The site on the sulfur reduction protein DsrE, from a Candidatus Bathyarchaeota archaeon, posed a mixed chemical problem. Tyrosine rings, prolines and aliphatic side chains lay among acidic groups and exposed backbone, so a binder had to cover greasy surface while still giving the polar atoms partners. The binder here was a nanobody, numbered sequentially along its chain. All structures and changes in binding were computed, and none was measured in the laboratory.

Target sequence: MVKILIVISKPPSSRVVDGFYITLGIVGEVEVNIILIDDGVYCAIRGQKGLNMPSVEDCIYSLYPEARVYAYKSSLVSRGVEPIEIVEIVKTIDEDEALKLIRSSEVIINI

Starting nanobody: QVQLQESGGGLVQAGGSLRLSCAASGRTSRIKAMGWFRQAPGTEREFVAAIHWHLGNTYYADSVKGRFTISIDKAKNTVYLQMNSLKPEDTAVYYCAAAWIFSPTGGYDYWGQGTQVTVSS

In silico complex, binder last:
């Protein structure tokens, strides 16, 4: 099965939300995971609600368990985002873990 | 195709309790959420409770918090709604719902036929 890693480097926006929707559409047909880096880590902050549509948080819960969402620790620290502020099923990963995730992926898609 | 069958509705006096059940059958492997909604005559259907199928996280409408409990039995593909301290305002048709996308208050794909709950004063 093809291993896809989706890299999100931008904060929540309609384009980023569409990226989550596309991921939901392919999960279970391919092995797909999401890594949040730079401003993309703001997607992991809980309690952000969108009117009349599934929120980013809803999408993260809908991906479980077939796909995992990771947040780069360095990006969280540099932005002052504390672990208590992020969605509990998002795994915070360090540089070594992020490199392993990248190396194990066959396709990298930047959003 | 997912089919949902509610049971457990009925007439109960204020302060009493009821337990609703909803059995899911068919293609249940992709369900991410199950929930309960209710509709009284002349009103819009309103959210009551939801549960994440895999994680067990629960969500409740403010009007039922502390009185209602949603739970699941994954082996039976069944969701329950335990309703305690019932009030006349809880009178409604209760609908079971299931979804492929977890959004606690909306976006459910499959619905049951409903079960009447009547709370007399």
């Amino acid at each position: 099965m093809v291993k896809i890693l989706i890299v999100i480097s931008k904060p929540p926006s309609s384009r980023v939300v569409d990226g989550f929707y596309i991921t939901l559409g392919i999960v279970g047909e391919v092995e797909v995971n999401i890594i949040l880096i730079d401003d993309g880590v703001y997607c992991a902050i809980r309690g952000q609600k969108g009117l009349n549509m599934p929120s980013v948080e809803d999408c993260i819960y809908s991906l479980y368990p077939e796909a995992r969402v990771y947040a780069y620790k360095s990006s969280l620290v540099s932005r002052g985002v504390e672990p208590i502020e992020i969605v509990e099923i998002v795994k915070t990963i360090d540089e070594d873990e992020a490199l392993k995730l990248i190396r194990s992926s066959e396709v990298i898609i930047n959003i | 195709q997912v089919q949902l069958q509610e049971s457990g509705g009925g007439l109960v006096q204020a302060g009493g309790s009821l337990r609703l059940s909803c059995a899911a059958s068919g293609r249940t492997s992709r369900i991410k959420a199950m929930g309960w909604f209710r509709q009284a005559p002349g009103t819009e259907r309103e959210f009551v409770a939801a549960i994440h199928w895999h994680l067990g996280n629960t969500y409740y409408a403010d009007s039922v918090k502390g009185r209602f409990t949603i739970s699941i039995d994954k082996a039976k593909n069944t969701v329950y709604l335990q309703m305690n301290s019932l009030k006349p305002e809880d009178t409604a048709v209760y609908y079971c719902a299931a979804a492929w996308i977890f959004s606690p208050t909306g976006g459910y794909d499959y619905w049951g036929q409903g079960t009447q709950v009547t709370v007399s004063s």

In the starting model, K32 of the binder's CDR1 hydrogen-bonded to the backbone of target S62 and Y64 and formed a salt bridge with E66. In CDR2, H52, H54 and L55 lay against target Y61, Y64, P65 and I89, while N57 hydrogen-bonded to E88. In CDR3, I101 touched target L24 and P54, F102 met Y61 and S62, and S103 hydrogen-bonded to D58. Each trial was compared with its parent, the best design up to that point.

## Trial 1: three neighbors in CDR3

Changing F to V at position 102, S to T at 103 and P to G at 104 made a far poorer predicted binder. F102 had rested against target Y61 and made a backbone hydrogen bond to S62, S103 had bonded to D58, and P104 had only grazed D58. The variant could not be placed reliably. Losing the ring or loosening the loop with glycine could each have been responsible.

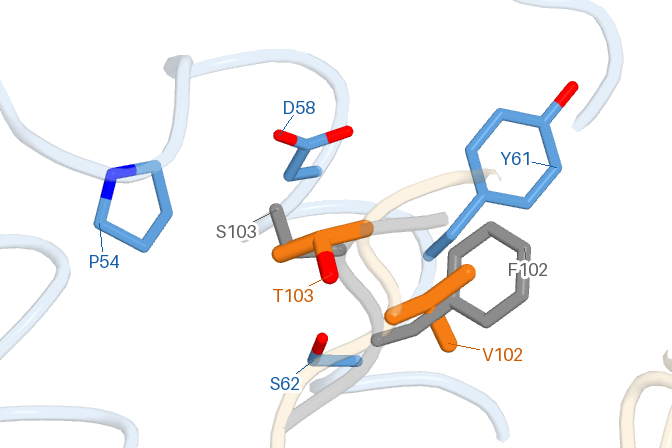
F to V at 102 and S to T at 103 near target P54, D58, Y61 and S62, with old side chains gray, new ones orange and target residues blue. Throughout, dashed lines are the polar contacts of just the one model drawn; the discussion ignores those that don't recur across predictions.

## Trial 2: position 55

The single substitution L to F at position 55 had a strongly negative predicted effect. Leucine had fitted against target Y61, Y64 and I89, and with phenylalanine no convincing pose emerged. A flat, rigid ring may have suited that spot poorly, and hydrophobicity alone was evidently not enough.

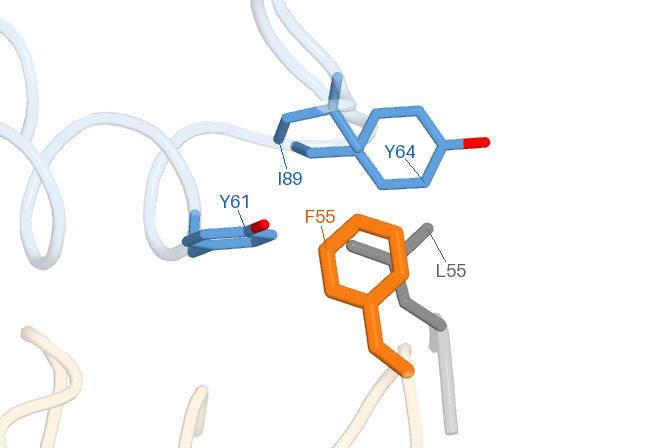
L to F at 55, with target Y61, Y64 and I89.

## Trial 3: positions 55 and 57

With L to P at position 55 and N to V at 57, the design ranked far worse and had no dependable pose. Valine could not replace the side-chain hydrogen bond from N57 to target E88, and proline may have distorted the loop beside target Y61 and Y64. The two effects could not be separated.

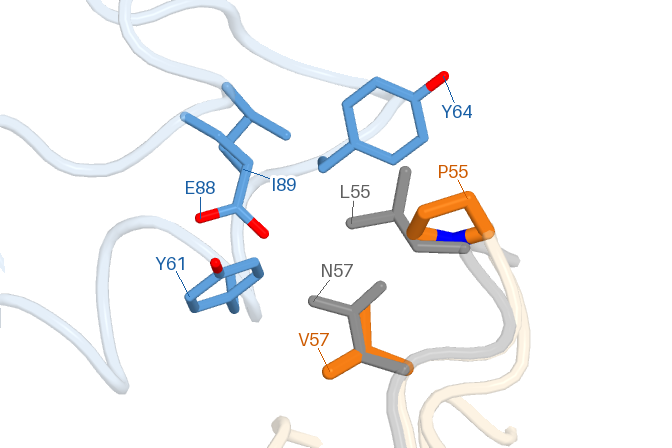
L to P at 55 and N to V at 57, overlaid on the parent's pose beside target Y61, Y64, E88 and I89.

## Trial 4: positions 32 and 59

K to R at position 32, together with Y to F at 59, was predicted to impair binding severely, leaving the pose uncertain. Binder Y59 had made no steady contact, so suspicion fell on position 32. Arginine kept the charge, but its broad guanidinium group may not have fitted where lysine reached target E66 and the backbone of S62 and Y64.

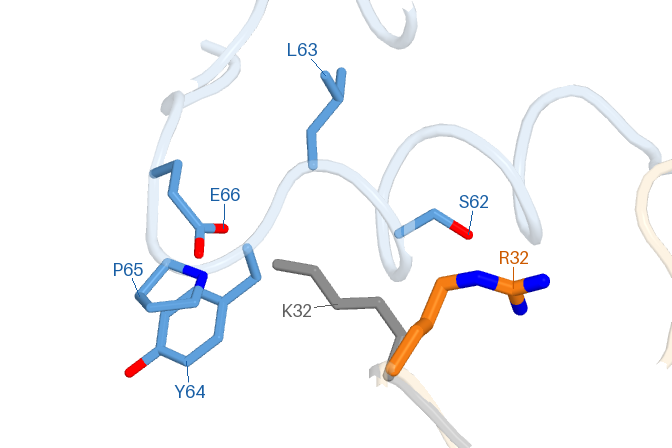
K to R at 32, overlaid on the parent's pose beside target S62, Y64 and E66.

## Trial 5: position 101

I to L at position 101 left the ranking about the same. Both isomers lay against target L24 and P54, which suggested that this nonpolar contact was indifferent to where the side chain branched. The parent kept isoleucine.

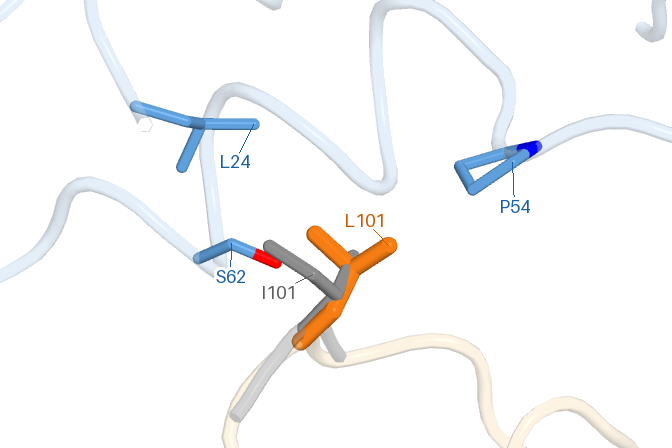
I to L at 101, with target L24, P54 and S62.

## Trial 6: positions 28 and 103

T to V at position 28 and S to Y at 103 gave a better predicted binder. Position 28 had no steady contact in either form. At 103, serine's hydrogen bond to target D58 gave way to one with the backbone of M53, and the tyrosine ring settled against M53 and P54. That pairing of nonpolar cover and a polar bond was the likelier source of the gain, although it was not tested alone. Both substitutions were carried forward.

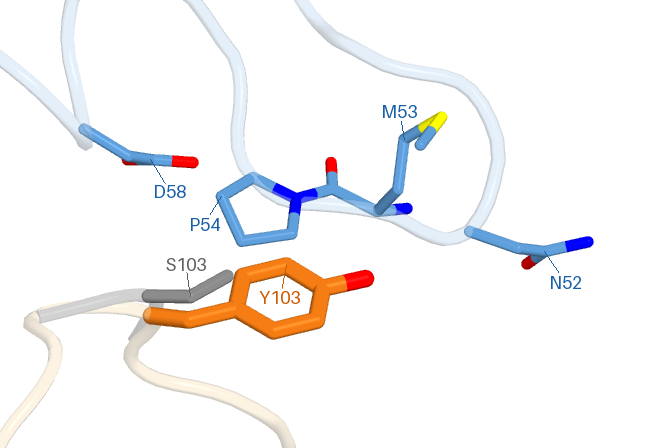
S to Y at 103, with target N52, M53, P54 and D58.

## Trial 7: positions 55 and 101

The predicted effect of L to Y at position 55 with I to D at 101 was sharply negative, and no trustworthy pose was found. Tyrosine put a ring where leucine had met target Y61, Y64 and I89, much as in trial 2. Aspartate put a charge where isoleucine had touched target L24. Either could have been costly.

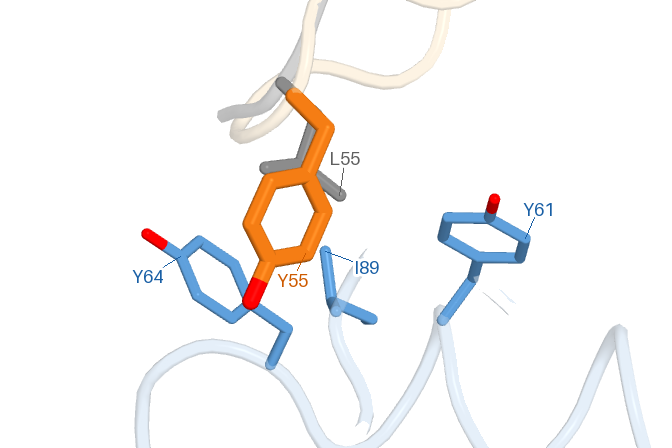
L to Y at 55, overlaid on the parent's pose beside target Y61, Y64 and I89.

## Trial 8: position 34

M to V at position 34 was predicted to improve binding, and this design became the parent. Neither residue steadily touched the target, so the contacts did not explain the gain. This position usually points into a nanobody's core, and valine may have altered how CDR1 was supported.

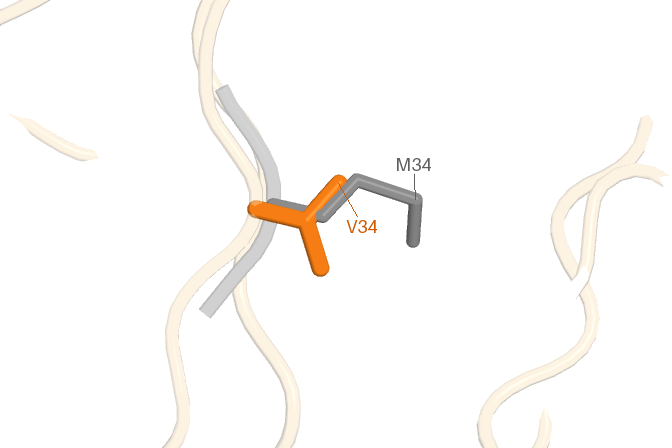
M to V at 34, with no target residue close enough to be drawn.

## Trial 9: position 55

Changing L to T at position 55 had an essentially neutral predicted effect. Threonine still met target Y61 and Y64 but no longer reached I89. Meanwhile binder N57 gained a hydrogen bond to target Y61, and binder I101 came against S62, perhaps offsetting the loss. Leucine stayed in the parent.

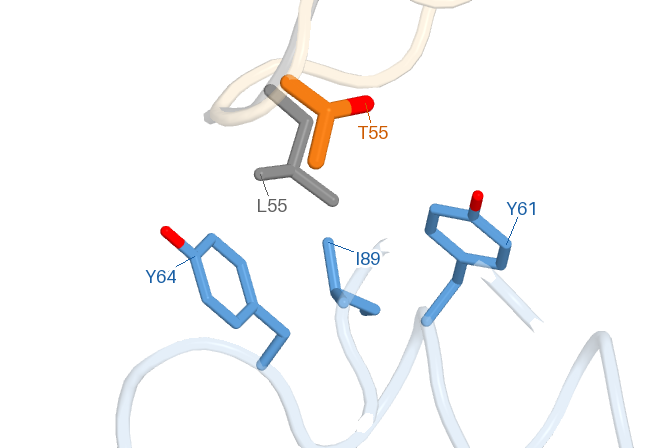
L to T at 55, with target Y61, Y64 and I89.

## Trial 10: positions 55, 59 and 103

A variant with L to M at position 55, Y to L at 59 and Y to R at 103 ranked far worse and could not be docked with confidence. Binder Y103 had covered target N52, M53 and P54 and bonded to the M53 backbone, and flexible, charged arginine was plausibly a poor replacement. The changes at 55, against the target's tyrosines, and at 59, which only brushed Y61, may also have contributed.

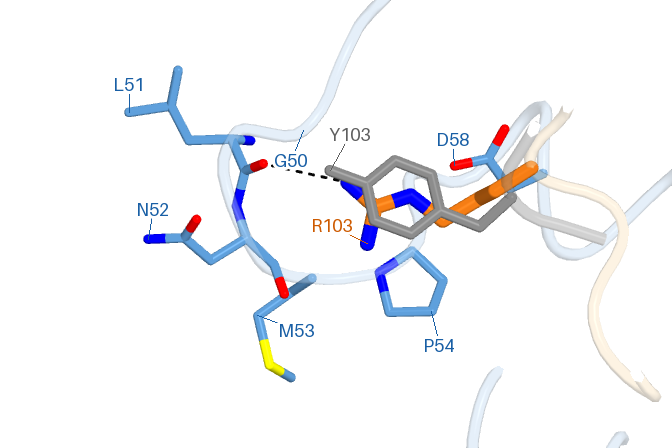
Y to R at 103, with target N52, M53, P54 and D58.

## Trial 11: positions 54, 101 and 103

H to Y at position 54, I to T at 101 and Y to Q at 103 together made a much poorer predicted binder. The new tyrosine at 54 kept histidine's contacts with target Y64 and P65. Threonine at 101, however, lost target P54 and scarcely reached S62. Glutamine at 103 retained only P54, giving up target N52, M53 and the backbone hydrogen bond. The damage therefore seemed to lie in CDR3.

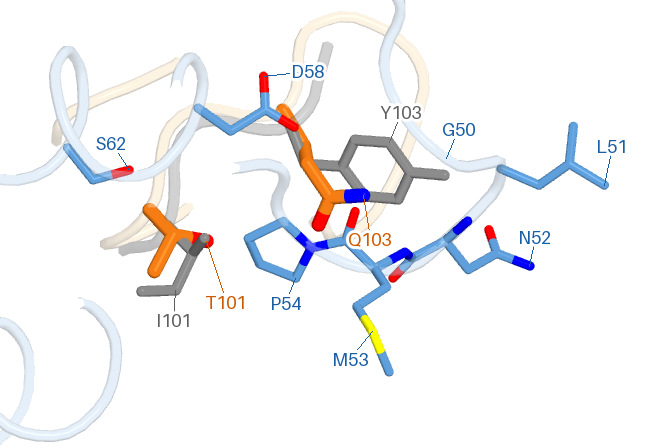
Y to Q at 103 and I to T at 101, with target N52, M53, P54 and S62.

## Trial 12: positions 32 and 52

K to G at position 32 with H to Y at 52 was predicted to impair binding greatly, and the pose became unreliable. Glycine removed the side chain that had tied together target S62, Y64 and E66. Binder H52 had leaned on target Y61 and bonded to its backbone, a geometry the longer tyrosine was unlikely to reproduce.

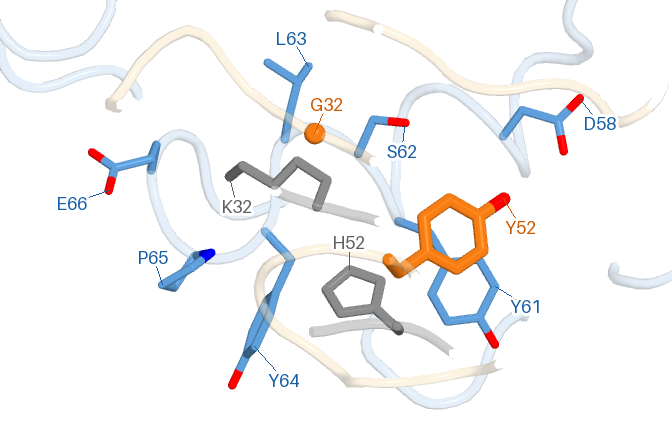
K to G at 32 and H to Y at 52, with target Y61, S62, Y64 and E66.

## Trial 13: positions 55 and 101

With L to W at position 55 and I to W at 101, the design ranked worse. Binder W55 kept target Y61, Y64 and I89 and added contact and a hydrogen bond with E88, while W101 spread from target P54 to Y21 and L24. Binder N57 lost its own bond to E88 and lay against Y61 instead. A large ring could thus be accommodated at 55, but the wider contact did not pay, possibly because it disturbed the existing fit.

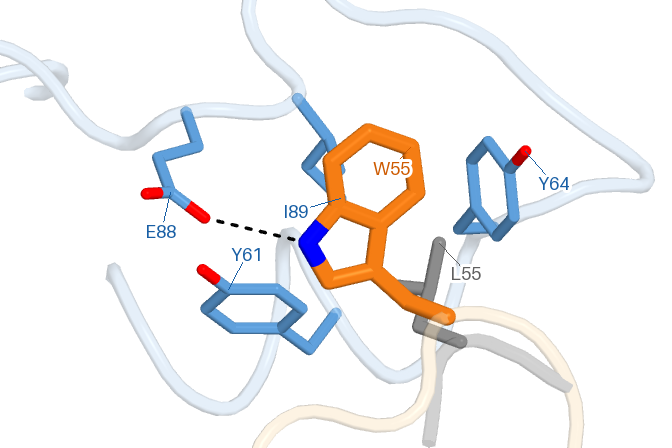
L to W at 55, with target Y61, Y64, E88 and I89.

## Trial 14: positions 32, 59 and 102

The combination of K to R at position 32, Y to S at 59 and F to I at 102 had a strongly negative predicted effect and yielded no credible pose. Binder Y59 had been marginal to the interface, whereas K32 and F102 had both engaged target S62, and F102 had also covered Y61. The result echoed trials 1 and 4 without isolating a cause.

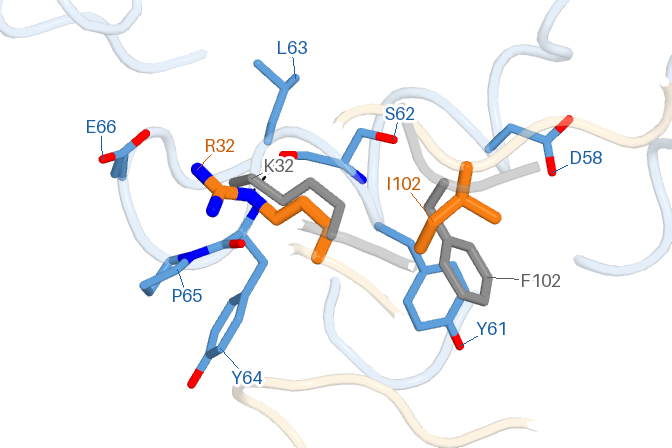
K to R at 32 and F to I at 102, with target Y61, S62, Y64 and E66.

## Trial 15: positions 29 and 109

S to R at position 29 and D to A at 109 made no appreciable difference to predicted binding. Neither original residue had steadily contacted the target, and the new arginine merely grazed target E66. Making the binder more positive at these peripheral positions brought no evident benefit, and the parent was retained.

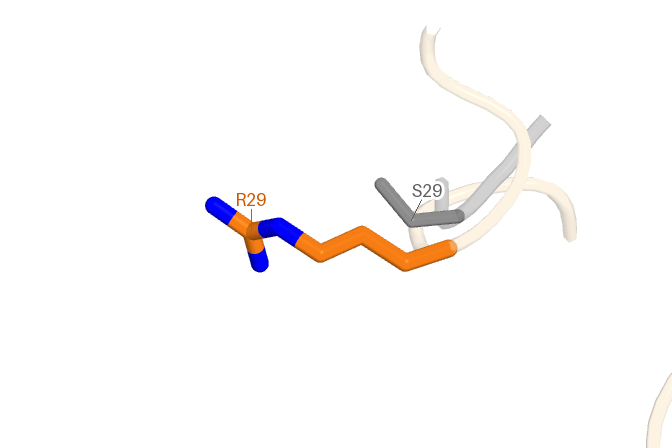
S to R at 29, with no target residue near enough to be drawn.

## Trial 16: positions 55, 99 and 100

L to T at position 55, A to S at 99 and W to F at 100 produced a design that ranked better, and all three were carried forward. Threonine again held target Y61 and Y64 while letting go of I89. Positions 99 and 100 made no steady contact before or after. Since threonine alone had been neutral on this parent, the gain probably involved one or both CDR3 substitutions, perhaps through loop shape, but the contacts did not show how.

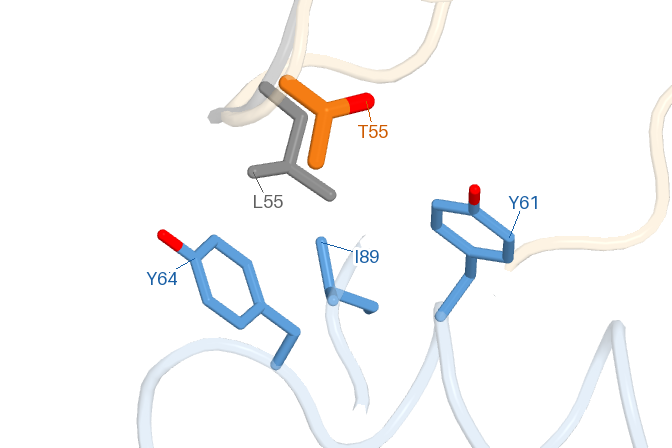
L to T at 55, with target Y61, Y64 and I89.

## Trial 17: position 55

T to V at position 55 gave a predicted binder about equal to the parent. Swapping the hydroxyl for a methyl group restored contact with target I89 and kept Y61 and Y64. As in trial 9, reaching I89 seemed to matter little. Threonine was kept.

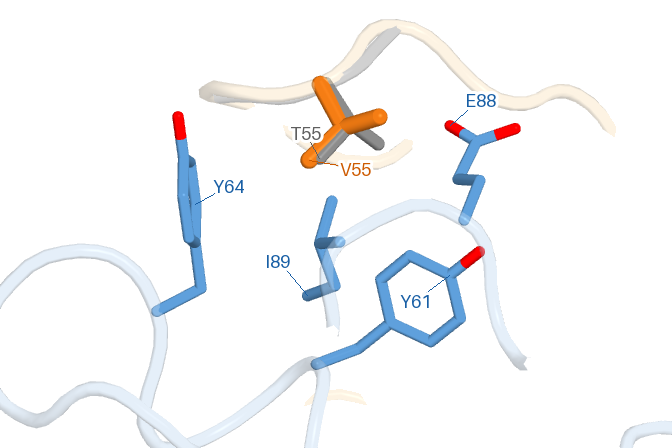
T to V at 55, with target Y61, Y64, E88 and I89.

## Trial 18: positions 54, 59 and 103

H to G at position 54, Y to P at 59 and Y to K at 103 were together predicted to impair binding badly, with no well-defined pose. Glycine removed the ring that had met target Y64 and P65. Lysine replaced one that had covered target N52, M53 and P54 and bonded to the backbone of the first two. Proline at 59, though replacing a residue without steady contact, may have disrupted the binder's strand.

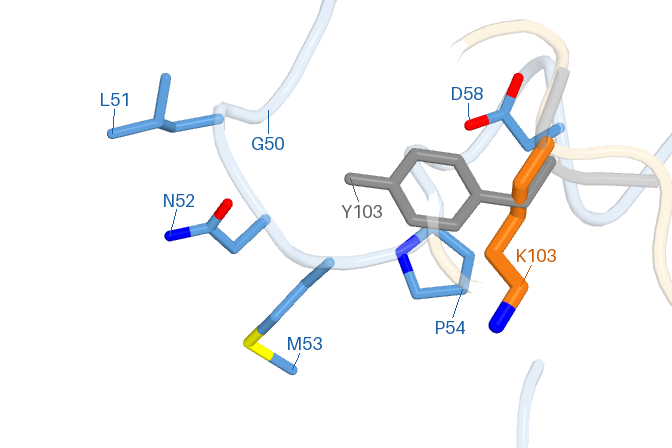
Y to K at 103, with target N52, M53, P54 and D58.

## Trial 19: positions 32, 54 and 103

Changing K to V at position 32, H to I at 54 and Y to L at 103 gave a far poorer predicted binder whose placement was unresolved. These aliphatic side chains could supply neither the salt bridge to target E66 nor the hydrogen bonds that K32 and Y103 had offered the target's backbone. The ring against target Y64 and P65 was lost too, so no single cause could be assigned.

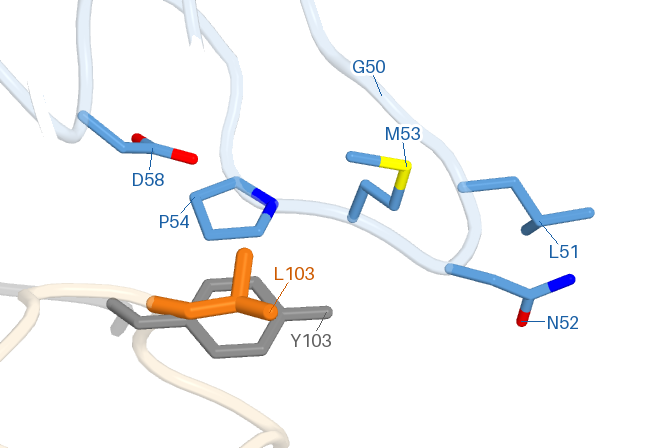
Y to L at 103, with target N52, M53, P54 and D58.

## What the target wants

The best design came from trial 16 and differed from the start by V28, V34, T55, S99, F100 and Y103. It ranked far better than the starting nanobody, although its predicted interface was only moderately confident.

Final nanobody: QVQLQESGGGLVQAGGSLRLSCAASGRVSRIKAVGWFRQAPGTEREFVAAIHWHTGNTYYADSVKGRFTISIDKAKNTVYLQMNSLKPEDTAVYYCAASFIFYPTGGYDYWGQGTQVTVSS

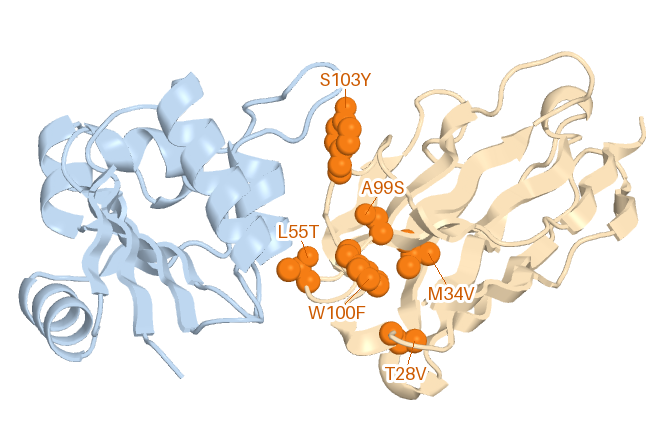
The final complex, with the target pale blue, the binder pale orange and the side chains that differ from the start as orange spheres.

The predictions favor a binder that combines ring contacts with hydrogen bonds to the target's backbone. Lysine at binder position 32 served target S62, Y64 and E66, while H52 and F102 engaged Y61 and S62. Tyrosine at 103 covered and bonded to the target's N52 to P54 loop. Every variant that replaced one of these four residues ranked far worse, though always with other substitutions present. Binder H54 supplied a ring against target Y64 and P65, and N57 a polar partner for E88.

At binder position 55 the predictions favor a modest side chain against target Y61 and Y64, such as leucine, threonine or valine, and at 101 either isoleucine or leucine. Changes without direct contact also merit attention, as valine at 34 showed. The predictions argue against phenylalanine at 55 and, less directly, against other aromatics there, polar residues or tryptophan at 101, and even the seemingly conservative arginine at 32.